Reading a minibinder's interface with a bacterial amidase

The binder covers a loop-rich surface of a bacterial N-acetylmuramoyl-L-alanine amidase. Strands contribute a histidine, leucines and glutamates to this patch, while the loops add a phenylalanine and many charged side chains of both signs.

Target sequence: MKIAIDPGHGMSNRQSGIYDPGATHVENGFRHEEATIALKYGLILKDVFRAKGHEVFMTRDDAEDHAPVGMRAKNAKNAGCDVFISIHLNDFDDDAANGQEVLYRDSDDKLFAQNLQNALLAITGFKDRSIKKREDLAVLKFQGPSALIELGFIANDSNRETLLNPQKRNAICGAIAEVTVAQFGS

Starting minibinder, 88 residues: NPEIEATKRRLDDLFNQYAFVGFLLRDGFDLEAVTGVPISSFNIEKYTPEEQALHARVEARLEAELAGIKAKIRATQAKLRALEKAAQ

Every structure and outcome here is a computational prediction, untested by experiment. Each variant is made from the best design so far, the working design, and compared with it.

The first mutation is D27I, in the binder's first helix. Asp27 packs against and hydrogen-bonds to target His88, touches Leu148, and lies near the target's Glu34 and Glu150. The change is predicted to be beneficial. Ile27 keeps the packing and adds target Leu137, so the gain probably comes from better hydrophobic contact and relief of charge repulsion. D27I enters the working design.

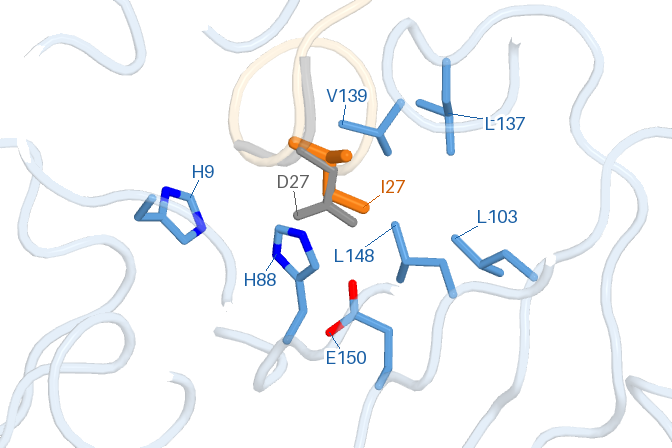
D27I near target His88, Leu137, Leu148 and Glu150, with the old side chain gray, the new one orange and target residues blue. Dashes in these pictures mark polar contacts in a single prediction; the text follows the consensus of the predictions, so the two can differ.

F20Y alters a residue of the same helix that rests against target Arg134 and shares a backbone hydrogen bond with it. The predicted effect is neutral. Tyr20 loses that bond but makes one to target Asp136, which binder Ala33 now also touches. The exchange may be roughly even, and Phe20 stays.

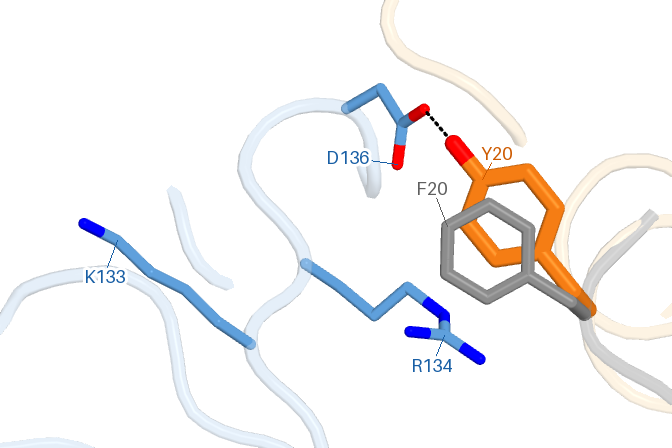
F20Y beside target Arg134 and Asp136.

Binder Asp12, also in the first helix, forms a salt bridge with target Lys127. The mutation D12Y is predicted to be strongly deleterious. The variant cannot be placed reliably on the target, so its contacts are unknown, though losing the charge pair is a plausible cause. Asp12 is retained.

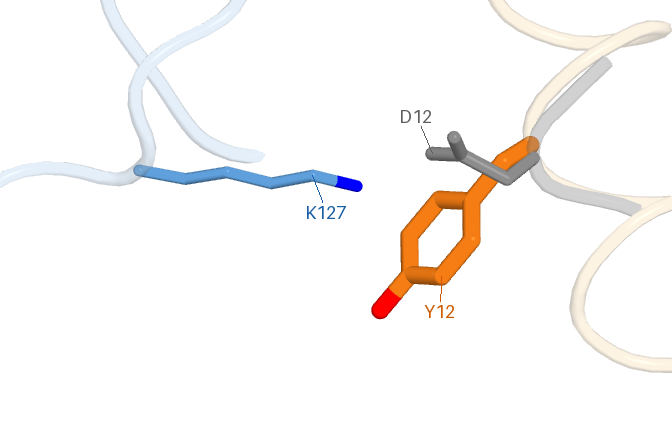
D12Y near target Lys127, with the variant laid onto the earlier design's pose.

In the third helix, Q77N shortens a side chain that only grazes target Phe92, Asp94 and Ala96. This variant is predicted to be strongly deleterious. Asn77 has no stable contact with the target, and binder Arg74 loses its salt bridge to target Asp94. Gln77, which is kept, may help position that arginine, although the contacts hardly explain so large an effect.

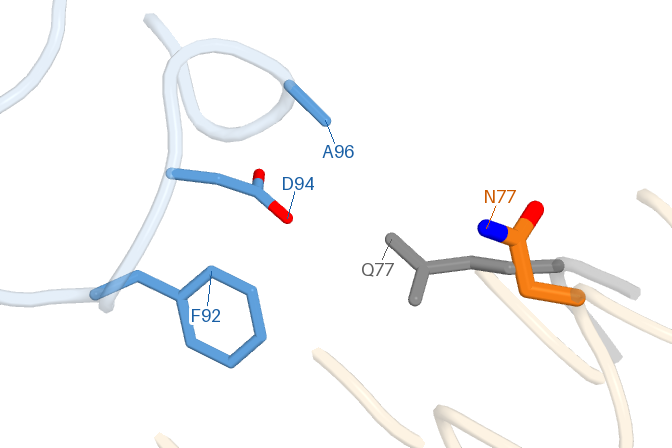
Q77N with target Phe92, Asp94 and Ala96.

I27T replaces the isoleucine lying against target His88, Leu137 and Leu148. It is predicted to be deleterious. Thr27 holds only the histidine, while binder Phe23 shifts its contacts from target Asn90 and Glu101 to His88 and both leucines. Threonine is probably too small and polar to fill this space, so Ile27 remains.

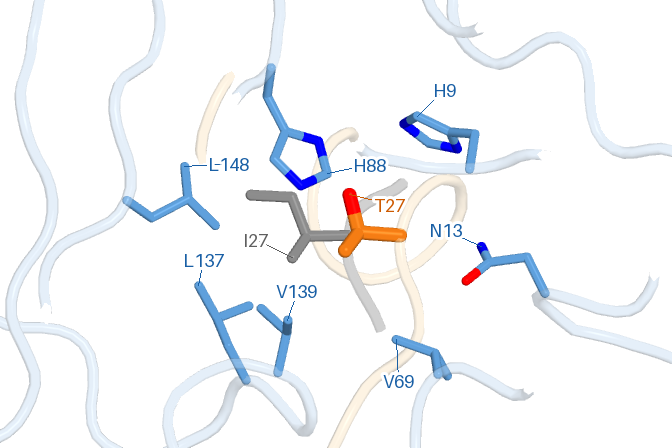
I27T among target His88, Leu137 and Leu148.

Just past the first helix, G28P changes a loop glycine whose backbone hydrogen-bonds to that of target Ala138. The prediction is a strongly deleterious effect, and no trustworthy binding arrangement emerges. Proline lacks an amide hydrogen and restricts backbone geometry, either of which could disrupt this pairing. The glycine stays.

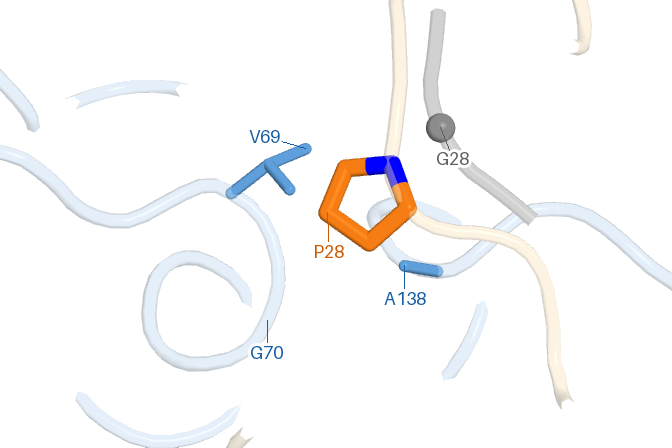
G28P near target Val69, Gly70 and Ala138, with the variant superimposed on the earlier design's pose.

Back in the first helix, F23D replaces a ring that contacts target Asn90, Glu101, Leu103 and Glu150. This mutation is predicted to be beneficial. Asp23 gives up the packing and forms a salt bridge with target Arg134. That pairing apparently outweighs the nearness of the two glutamates, a reminder to consider every charge around a site. The working design now carries D27I and F23D.

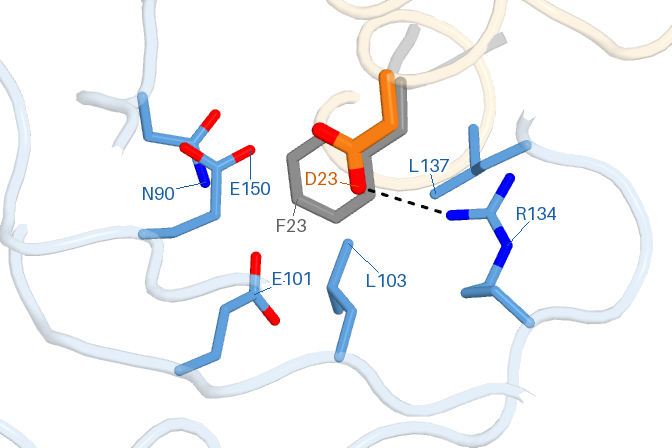
F23D among target Glu101, Leu103, Arg134 and Glu150.

The binder's loop residue Ile44 just brushes target Arg14. Mutating it, in I44Q, is predicted to be neutral. Gln44 makes the same marginal contact, which suggests that neither side chain contributes much. The working design is unchanged.

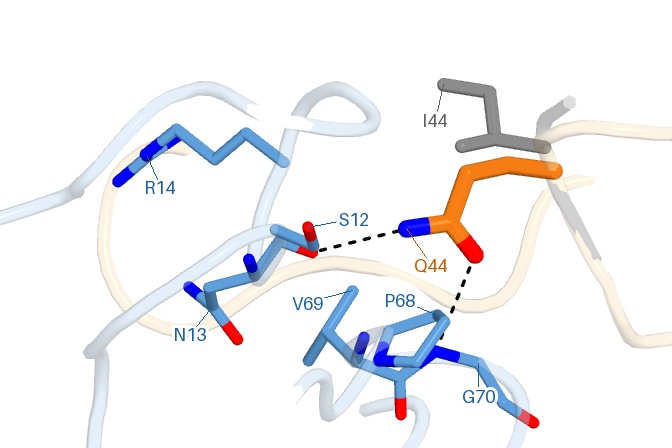
I44Q near target Arg14 and Pro68.

D23L removes the aspartate that pairs with target Arg134 close to Glu101 and Glu150. The variant is predicted to be strongly deleterious. Leu23 lies against target Leu103, Arg134 and Glu150 but cannot form a salt bridge. Since phenylalanine also fares worse than aspartate, charge pairing seems to matter more here than hydrophobic bulk. Asp23 is kept.

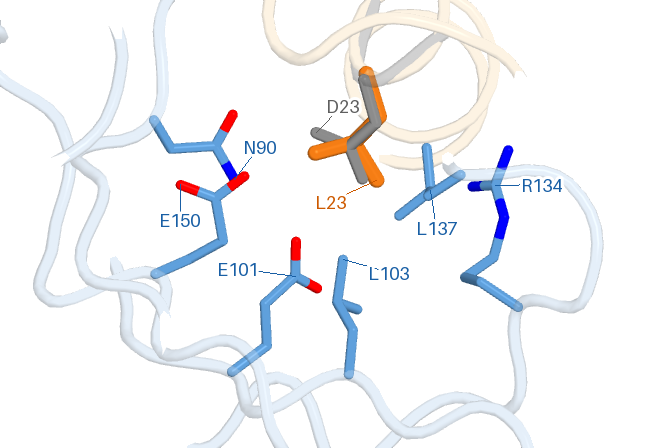
D23L with target Leu103, Arg134 and Glu150.

N43D puts a charge on a binder loop residue that leans on target Met71. Its predicted effect is neutral. Asp43 keeps that contact, probably because the two side chains are so alike in shape. The mutation is not carried forward.

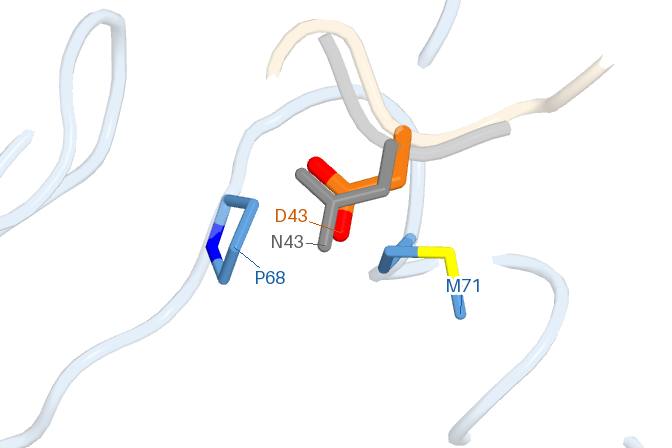
N43D beside target Pro68 and Met71.

R26E reverses the charge of a first-helix arginine that hydrogen-bonds to target Asn90 and touches Asp91. The reversal is predicted to be neutral. Glu26 makes backbone hydrogen bonds with target His9 and Arg14 and a salt bridge to the latter, but sits near the like-charged Asp91. Gains and losses may cancel, and Arg26 stays.

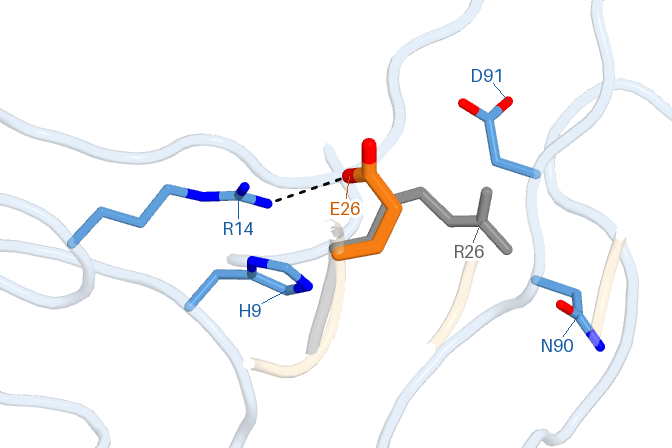
R26E among target His9, Arg14, Asn90 and Asp91.

Earlier in that helix, binder Asn16 hydrogen-bonds to target Arg129. The mutation N16W is predicted to be neutral. Trp16 rests against target Lys132 instead, perhaps making up in packing for the lost bond. The working design keeps Asn16.

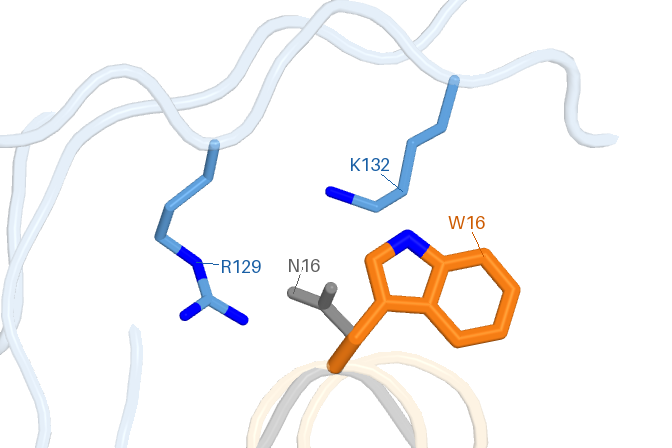
N16W with target Arg129 and Lys132.

In the second helix, V34R replaces a valine that scarcely reaches target Asp136. This change is predicted to be neutral. Arg34 packs against Asp136 and forms a salt bridge with it, and binder Ala33 gains contact there too. The contacts do not explain why this brings no benefit, and Val34 remains.

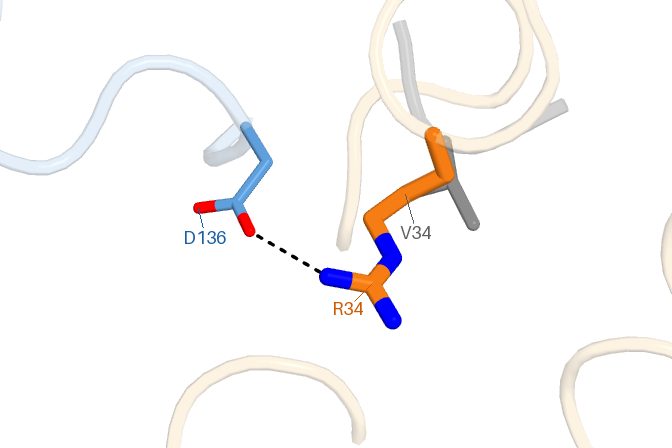
V34R beside target Asp136.

D30V alters a binder loop residue with two roles: its backbone hydrogen-bonds to that of target Asp136, and its side chain packs and pairs with target Lys141. The predicted effect is deleterious. Val30 preserves the backbone bond and touches target Ala138, but no longer engages Lys141. Elsewhere, binder Phe42 leaves target Lys74, and binder Lys70 meets target Phe92. The lost salt bridge is the likeliest cost, and Asp30 is retained.

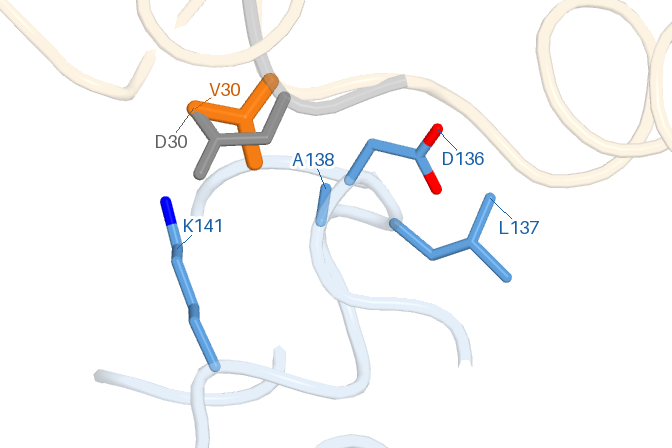
D30V near target Asp136, Ala138 and Lys141.

I27Y puts an aromatic ring where isoleucine meets target His88, Leu137 and Leu148. It is predicted to be strongly deleterious. Tyr27 keeps those partners, reaches target Leu103 and Glu150, and hydrogen-bonds to Glu150 and the backbone of target Leu89. Binder Glu45 also gains contacts with target Ser12, His66 and Pro68. However, binder Asp12 loses its salt bridge to target Lys127, and binder Phe15 leaves target Ala96 and Ala97. The bulky ring may tilt the binder, gaining local contacts at the expense of distant ones. Ile27 stays.

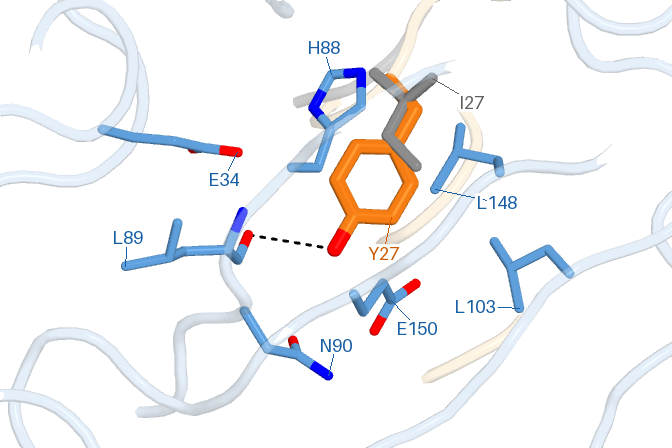
I27Y among target His88, Leu89, Leu103, Leu148 and Glu150.

The best design overall carries D27I and F23D. Together they are predicted to be strongly beneficial relative to the start, and the interface is modelled with confidence.

Final sequence: NPEIEATKRRLDDLFNQYAFVGDLLRIGFDLEAVTGVPISSFNIEKYTPEEQALHARVEARLEAELAGIKAKIRATQAKLRALEKAAQ

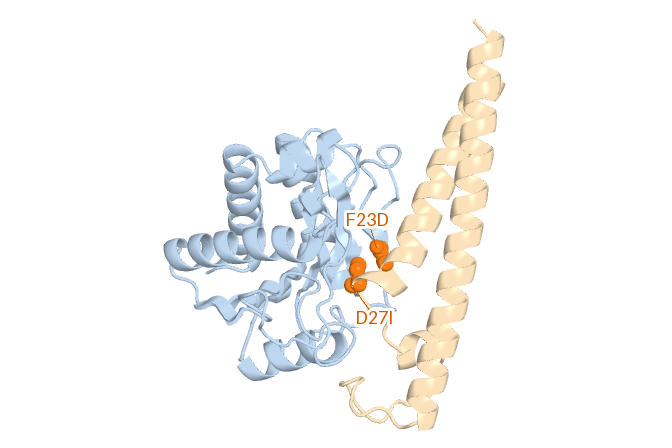
The final complex, with the target pale blue, the binder pale orange and the side chains introduced by D27I and F23D as orange spheres.

Against this target, the predictions favor a first helix with a medium-sized hydrophobic side chain at position 27, facing target His88, Leu137 and Leu148, and aspartates at 23 and 12 for target Arg134 and Lys127. In the following loop, they favor glycine at 28 for backbone pairing with target Ala138, and aspartate at 30 for target Lys141. Glutamine is preferred to asparagine at 77, despite its light contact. Binder Phe15, Tyr18, Ile73 and Arg74 gather around target Phe92 in the model, though no variant tests them.

Binder positions 16, 20, 26, 34, 43 and 44 each tolerate the one substitution tried, without gain. The predictions disfavor replacing the three paired aspartates with hydrophobic or aromatic residues, putting proline at 28, and giving position 27 an acidic, small polar or bulky aromatic side chain.